# A helical minibinder against an organic solvent tolerance-like domain

The target is an organic solvent tolerance-like N-terminal domain-containing protein from candidate-phyla bacteria: MNKMNKVKLSVYLFSVAGIVLFSGCVKSDNQYDITPVNTAHIERPDLIEKTFTKSDGTVVKLQTSSSRKVKNKHANIRTNQKFENVKESTLVIESGITEITEYIKESTITVKNGATLKTPYLKKSKVIVEKGGNLEVSERIKDSEIILFNAEDFSVRPSDQDKNSVIRIK

The starting binder is a 70-residue miniprotein with three helices: ETLEEYISRRLRRVLRLQDDNEDSPKYQRYEKQMERLEKAKELVRAAGDDEEIMQQLHQEINRAYAELED

Backbone model:
């Protein structure tokens, strides 16, 4: 069953189109919105499949895709988003709640007034929380820099912060 | 705790091991294991309410985690 193809395919197509645009000479292309697009006939390049044999001999084949990753993107986010991980990316969260459920790695993220970033794990990253933004990090900060323009805007702080990580209040 | 939540907890444990051992020759093993856990999580979502497939996935995850500790 293709329960994931419309939503995850839309995210994949947007990423592919973005790669082509980033090859161009115009840097303003990095300021486009990331939103889901629903399409019916697009292939899944990150197909995940596995076959199981049940105890009664029935053979079950599962097919799905992994489209909740953001890697090597330069993008503005204006709607609620849920990703699993963000790597090697530059994001500006202009509005809405962006939840990154596993980790952020090697990225730079700006959280604007009225926007929220939630993640359990921040690694080798820089997060800039403008006045009125909201940052929640629930488990760990490692090798990262967090810049706050209002100390209260880092509303959830993990107990596990390594010595190489810095929180700066401006 | 759901199986999906269990996988997420194990994934962050492997990430922590990788972070604490960046110069280790095991770095690529941790990276590969995180990829396996991410794929397992998608498979759990696709399995839905099939209890036997969920149990097989759970056993595979536990086996893979034990291999990492060796």
């Amino acid at each position: 069953m293709n329960k994931m193809n419309k939503v995850k395919l839309s995210v994949y197509l947007f990423s592919v189109a973005g790669i082509v645009l980033f090859s161009g000479c115009v840097k303003s292309d990095n300021q486009y919105d990331i939103t889901p697009v629903n399409t019916a006939h697009i292939e899944r390049p990150d197909l995940i499949e596995k076959t199981f044999t049940k105890s009664d001999g029935t053979v079950v084949k599962l097919q799905t895709s992994s489209s909740r990753k953001v890697k090597n993107k330069h993008a503005n986010i204006r709607t609620n988003q849920k990703f699993e991980n963000v790597k090697e990316s530059t994001l500006v969260i202009e509005s809405g709640i962006t939840e990154i459920t596993e980790y952020i790695k090697e990225s730079t993220i700006t959280v604007k007034n009225g926007a929220t970033l939630k993640t359990p794990y921040l690694k080798k990253s820089k997060v800039i929380v403008e006045k009125g933004g909201n940052l929640e990090v629930s488990e760990r900060i490692k090798d990262s820099e967090i810049i706050l323009f209002n100390a209260e805007d880092f509303s959830v702080r993990p107990s596990d912060q390594d010595k190489n990580s810095v929180i700066r209040i401006k | 705790e759901t199986l999906e939540e269990y996988i997420s907890r194990r994934l962050r444990r492997v990430l922590r091991l990788q972070d604490d051992n960046e110069d280790s020759p095991k770095y690529q093993r941790y990276e590969k294991q995180m990829e396996r856990l991410e794929k397992a999580k998608e498979l759990v979502r696709a399995a839905g309410d099939d209890e036997e497939i969920m149990q097989q996935l759970h056993q595979e995850i536990n086996r893979a985690y034990a291999e990492l500790e060796d």

The site is built mostly from the target's strands. Binder helix 1 lies across the target's Glu102, Tyr103 and Tyr121, reaching toward Lys123 and Arg140. Helix 2 meets the target's Ile48, Lys69 and Glu84, while helix 3 and the loop before it cover the target's Lys50 to Ser55.

All structures and binding effects here are model predictions, and experiments might show something different. Each design carries one mutation in the binder and is compared with the parent, the best design up to that point.

## Around the target's Lys54 and Glu102

What does Glu52Asp do to the predicted affinity for the target? It leaves it about the same. Glu52, in helix 3, rests against the target's Lys54 and Ser55 and hydrogen-bonds to the serine's side chain and backbone. The shorter aspartate loses the packing on Ser55 but keeps the rest, so the extra reach seems unnecessary. The starting design remains the parent.

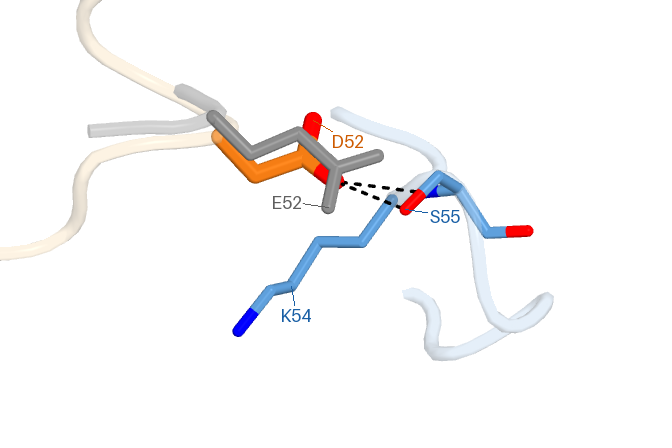
Glu52Asp beside Lys54 and Ser55, with the old side chain gray, the new one orange and the target's residues blue. The close-ups each come from a single predicted structure, whose polar contacts are dashed; the text goes by what most predictions agree on, which may be fewer bonds.

Which way does the predicted affinity move with Ser8Thr? Nowhere much. Ser8, in helix 1, hydrogen-bonds to the target's Glu102, whereas threonine finds no lasting partner. The binder's Arg12 also loses its salt bridge to Glu102, while its Asp19 gains one to the target's Arg140. Such exchanges may cancel out, and the parent keeps serine.

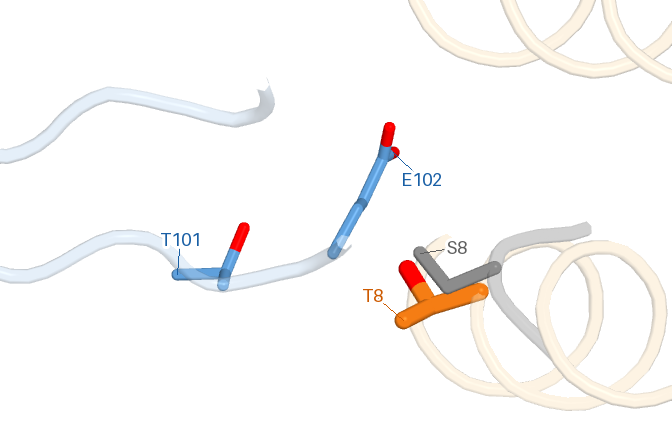
Ser8Thr near the target's Thr101 and Glu102.

Is Asp50Trp a favourable change for predicted binding? No, it is strongly unfavourable, and it is dropped. Asp50 sits in the loop between helices 2 and 3 and forms a salt bridge with the target's Lys54. Tryptophan removes that charge and puts a bulky ring in the turn, either of which could be the trouble. The variant cannot be placed reliably on the target, so its contacts are unknown.

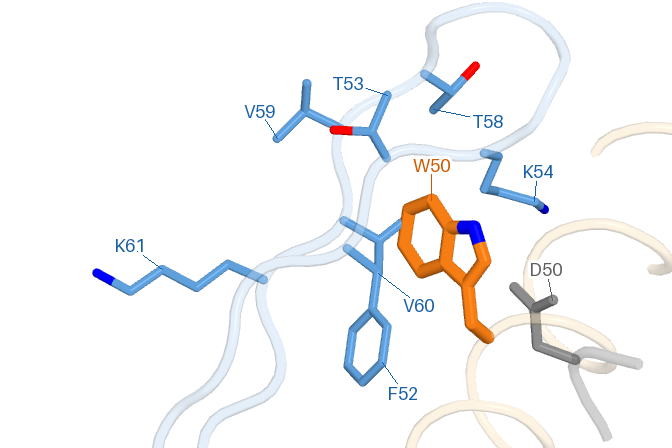
Asp50Trp laid onto the parent's pose, near the target's Phe52, Lys54 and Val60.

## Along the three helices

What happens to binding when the binder carries Tyr27Phe? It is predicted to stay level. Neither ring makes steady contact with the target from this spot in helix 2, so removing the hydroxyl appears to cost nothing. With no gain either, tyrosine stays.

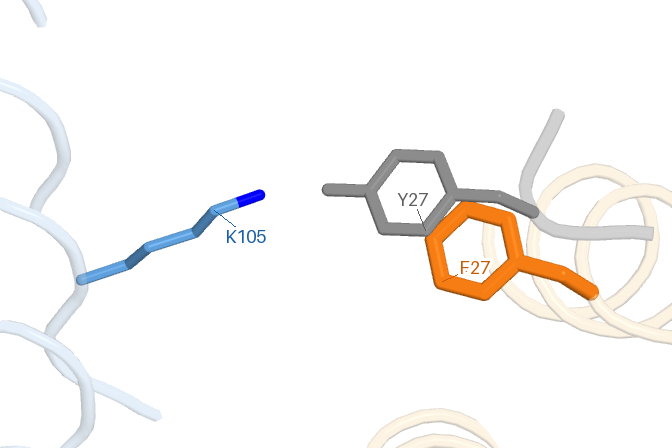
Tyr27Phe with the target's Lys105.

What does Arg16Lys do to the computed affinity? Very little, and the parent is unchanged. Arg16, in helix 1, forms a salt bridge with the target's Asp160 but also presses against the like-charged Arg140. Lysine only grazes these residues and the target's Tyr121. Giving up an attraction together with a repulsion plausibly comes out even.

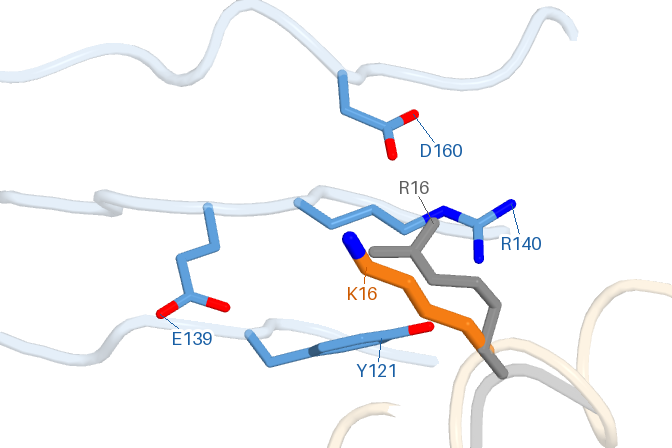
Arg16Lys among the target's Tyr121, Glu139, Arg140 and Asp160.

In which direction does Glu60Ile push the predicted affinity? Neither; it stays about where it is. Glu60, in helix 3, pairs with the target's Lys50, while isoleucine merely brushes the target's Phe52. The binder also shifts, bringing its Glu42 into a salt bridge with the target's Lys69 and its Leu43 against Thr64. These new contacts may make up for the lost pair. Glutamate is retained.

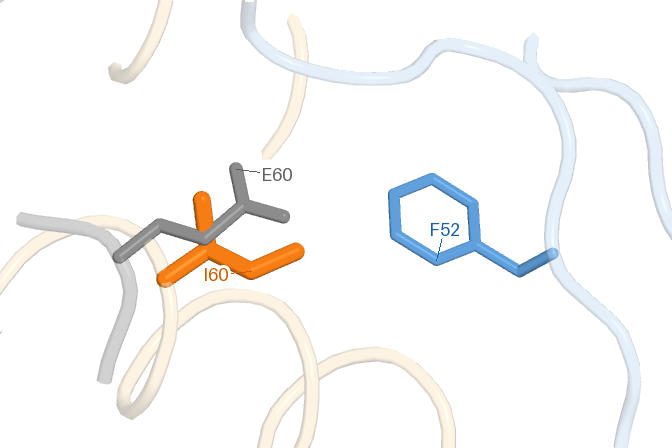
Glu60Ile near the target's Phe52, with the old binder laid onto the new pose.

Would Asp20Pro count as favourable for modelled binding? It comes out neutral and is not taken up. Asp20, at the end of helix 1, forms a salt bridge with the target's Arg140. Proline instead lies against the target's Asp143 and hydrogen-bonds through its backbone to Lys124, while the binder's Asp19 lets go of the target's Tyr121. Proline often disrupts a helix, but a helix end may accommodate it, and this edge seems to allow more than one arrangement.

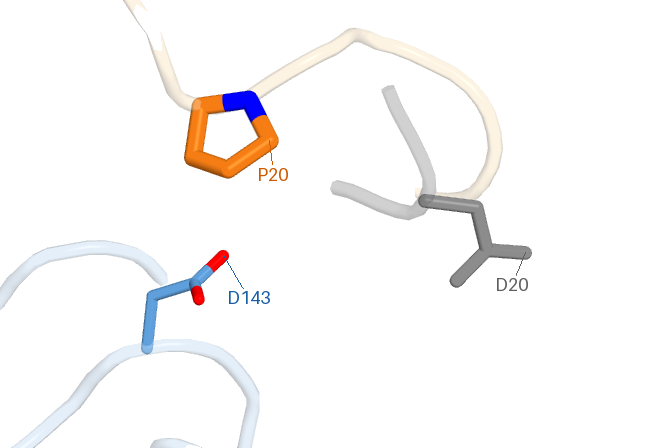
Asp20Pro beside the target's Asp143, with the old binder laid onto the new pose.

How does binding fare with Gln18Thr? It probably stays level, according to the prediction. Gln18, in helix 1, has only glancing contact with the target's Lys105 and Lys123, and the shorter threonine has no persistent contact at all. There seems to be little to lose, and the starting design is still the parent.

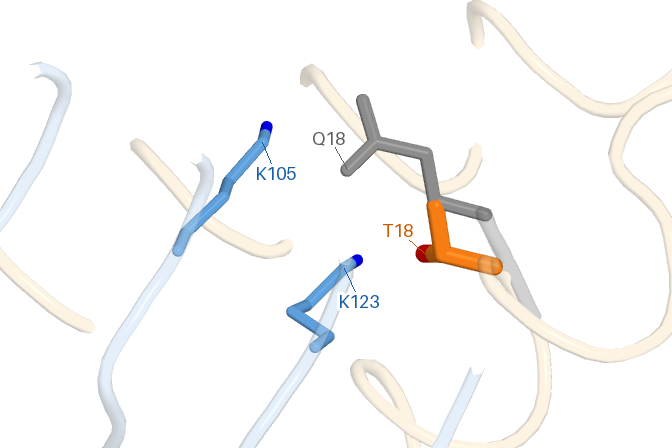
Gln18Thr with the target's Lys105 and Lys123.

## Helix 2 near the target's Glu84

What does Lys41Arg do to the predicted affinity? It raises it, and this design becomes the parent. Lys41, in helix 2, forms salt bridges with the target's Glu84 and Glu102. Arginine keeps these, though it no longer packs against Glu84 in this design. Its broad, flat guanidinium group may span the carboxylates better than lysine's compact amine. Helix 1 also adjusts: Arg16 pairs with the target's Glu139, while Ser8 loses its hydrogen bond to Glu102.

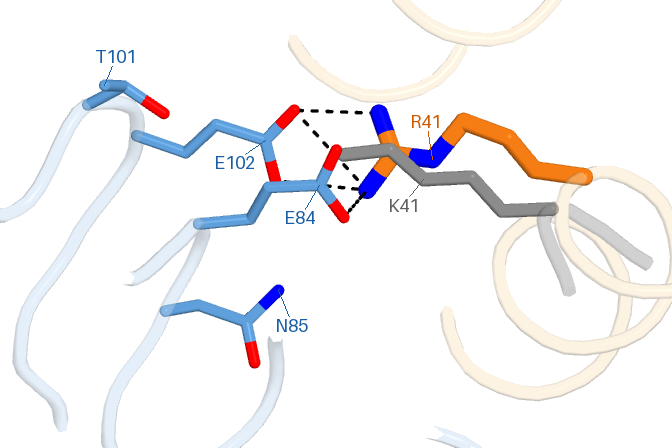
Lys41Arg among the target's Glu84, Asn85, Thr101 and Glu102.

Which way does the computed affinity go with Val44Ala? Upward, so the new parent carries Lys41Arg + Val44Ala. Neither valine nor alanine holds any steady contact with the target from this position in helix 2. Elsewhere, the binder's Ser8 regains its hydrogen bond to the target's Glu102 and, with Leu11, packs against that residue. Alanine is smaller and favors helices more than valine does, so it may help the helices settle against the target.

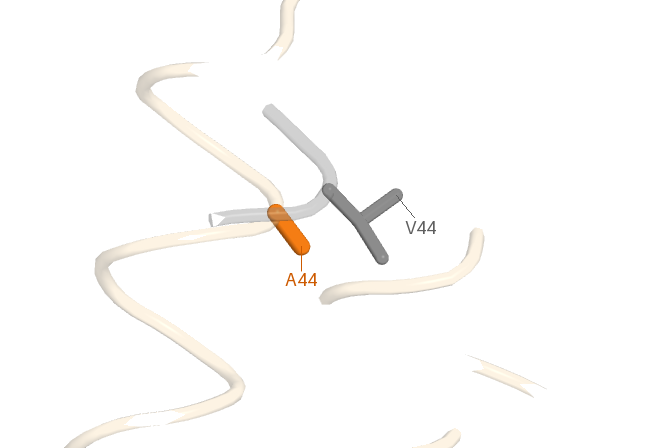
Val44Ala, with no target residue close enough to be drawn.

Is Arg41Lys, with Ala44 now in place, favourable for predicted binding? No, it is far worse, and arginine stays. Both side chains pack on the target's Glu84 and form salt bridges with Glu84 and Glu102, so the contacts alone do not explain the gap. Still, arginine outperforms lysine whether position 44 holds valine or alanine. That suggests the shape of the charged group matters as well as its sign.

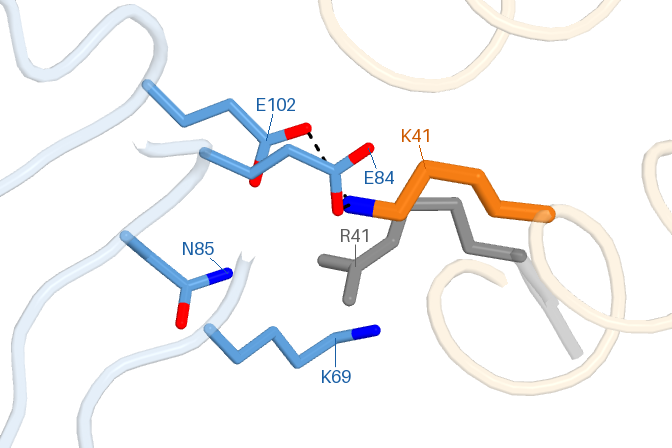
Arg41Lys among the target's Lys69, Glu84, Asn85 and Glu102.

## Helices 1 and 2 from Tyr103 to Ile48 of the target

What becomes of binding when the binder carries Met34Ile? It is predicted to deteriorate sharply, so the parent stands. Met34, in helix 2, has no stable target contact, and isoleucine just skims the target's Tyr103. Meanwhile the binder's Ser8 and Leu11 come away from the target's Glu102. Replacing a flexible side chain with one that branches next to the backbone may disturb how the helices fit together.

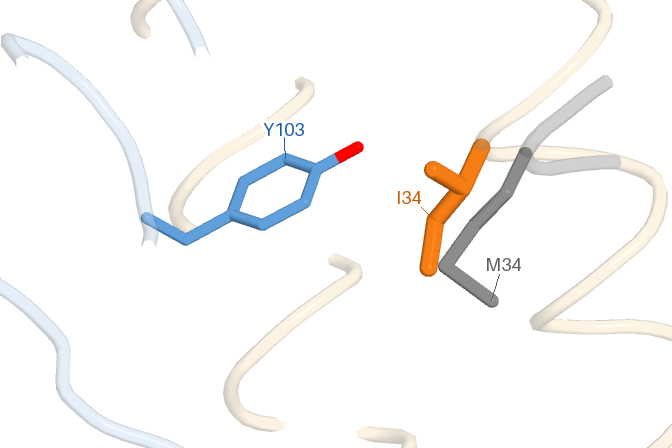
Met34Ile near the target's Tyr103.

What does Arg36Glu do to the expected affinity? It greatly reduces it, and the mutation is discarded. Neither residue makes a sustained contact with the target from this part of helix 2, yet the binder's Ser8 and Leu11 again lose hold of the target's Glu102. Reversing the charge might upset interactions within the binder. Losing the Ser8 hydrogen bond is unlikely to be the whole explanation, since Ser8Thr loses it with no predicted penalty.

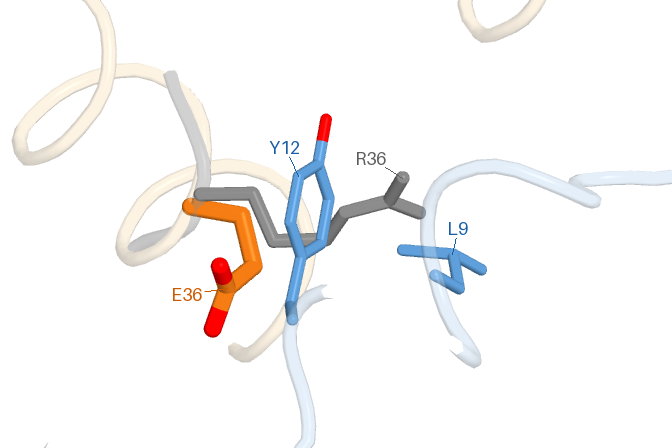
Arg36Glu with the target's Leu9 and Tyr12, the old binder laid onto the new pose.

Where does the predicted affinity move with Leu11Phe? Steeply downward, so leucine is kept. Leu11, in helix 1, packs against the target's Glu102 and Tyr103, and phenylalanine touches the same residues. However, the binder's Ser8 no longer packs on Glu102, nor its Arg41 on the target's Glu84. The larger, rigid ring may wedge the neighbouring contacts apart.

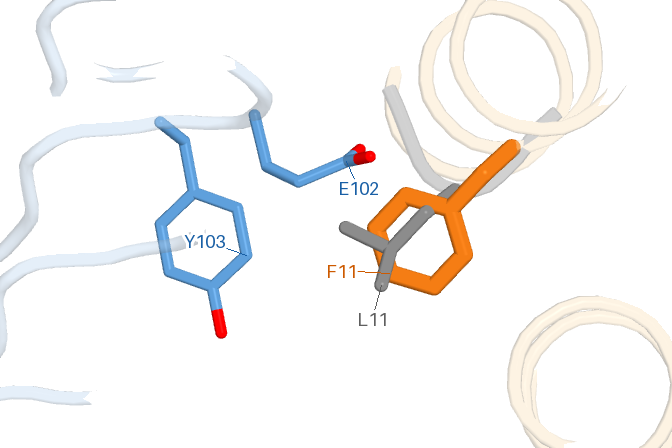
Leu11Phe against the target's Glu102 and Tyr103.

Is Lys26Leu a favourable change for computed binding? No, it is highly unfavourable, and the parent is retained. Lys26, early in helix 2, has no regular partner on the target, and the leucine variant yields no trustworthy placement. Contacts therefore cannot explain this result, although swapping a charge for a hydrophobic group could alter the binder itself.

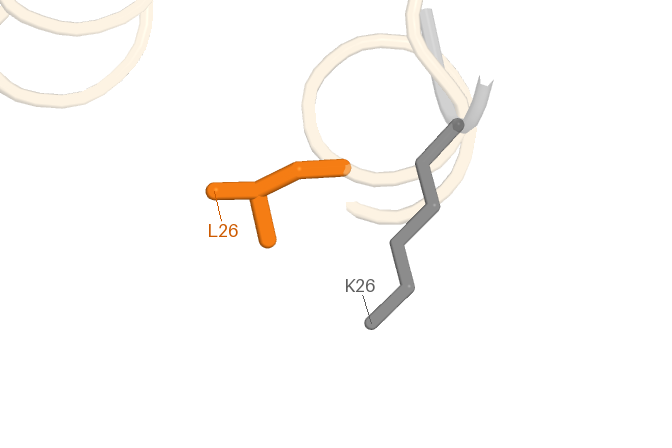
Lys26Leu laid onto the parent's pose, with no target residue close enough to be drawn.

What happens to binding with Lys39Glu? It probably deteriorates in the prediction, though less drastically, and lysine stays. Both side chains lie against the target's Ile48 from helix 2, so the packing offers no explanation. The charge reversal is a possible cause, perhaps because the binder's neighbouring Glu38 and Glu42 are already negative.

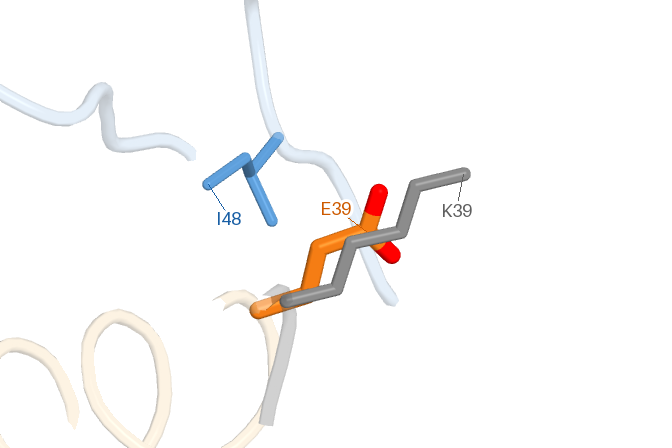
Lys39Glu against the target's Ile48.

## The whole interface

The best design carries Lys41Arg + Val44Ala, has a confidently modelled interface, and is predicted to bind far better than the starting design: ETLEEYISRRLRRVLRLQDDNEDSPKYQRYEKQMERLEKARELARAAGDDEEIMQQLHQEINRAYAELED

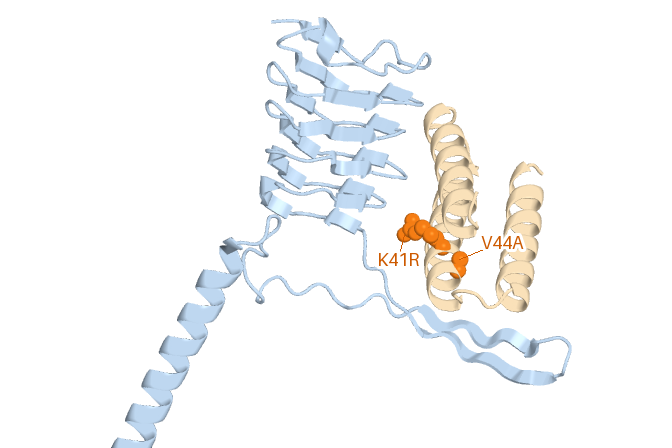
The final complex, with the target pale blue, the binder pale orange and the side chains of Arg41 and Ala44 as orange spheres.

What, then, does this target want from a binder? The predictions favor arginine at position 41, spanning the target's Glu84 and Glu102, with a small alanine at 44. They favor leucine over phenylalanine at 11, against the target's Glu102 and Tyr103, and aspartate over tryptophan at 50, beside the target's Lys54.

Other parts of the modelled interface go untested. The binder's Leu15 covers the target's Tyr103 and Tyr121, Leu43 meets Ile48, and Ile53 and Leu57 cover Phe52, all hydrophobic contacts. The binder's Arg12, Asp19, Glu38 and Arg45 pair with the target's Glu139, Lys123, Lys69 and Glu84, respectively. Positions 8, 16, 18, 20, 27, 52 and 60 tolerate the mutations tried in the starting design, without predicted gain.

The predictions argue against extra bulk at 11 or 50, lysine at 41, and charge reversal at 36 or 39. They also favor keeping Lys26 and Met34, since even a residue with no steady target contact may help hold the interface in place.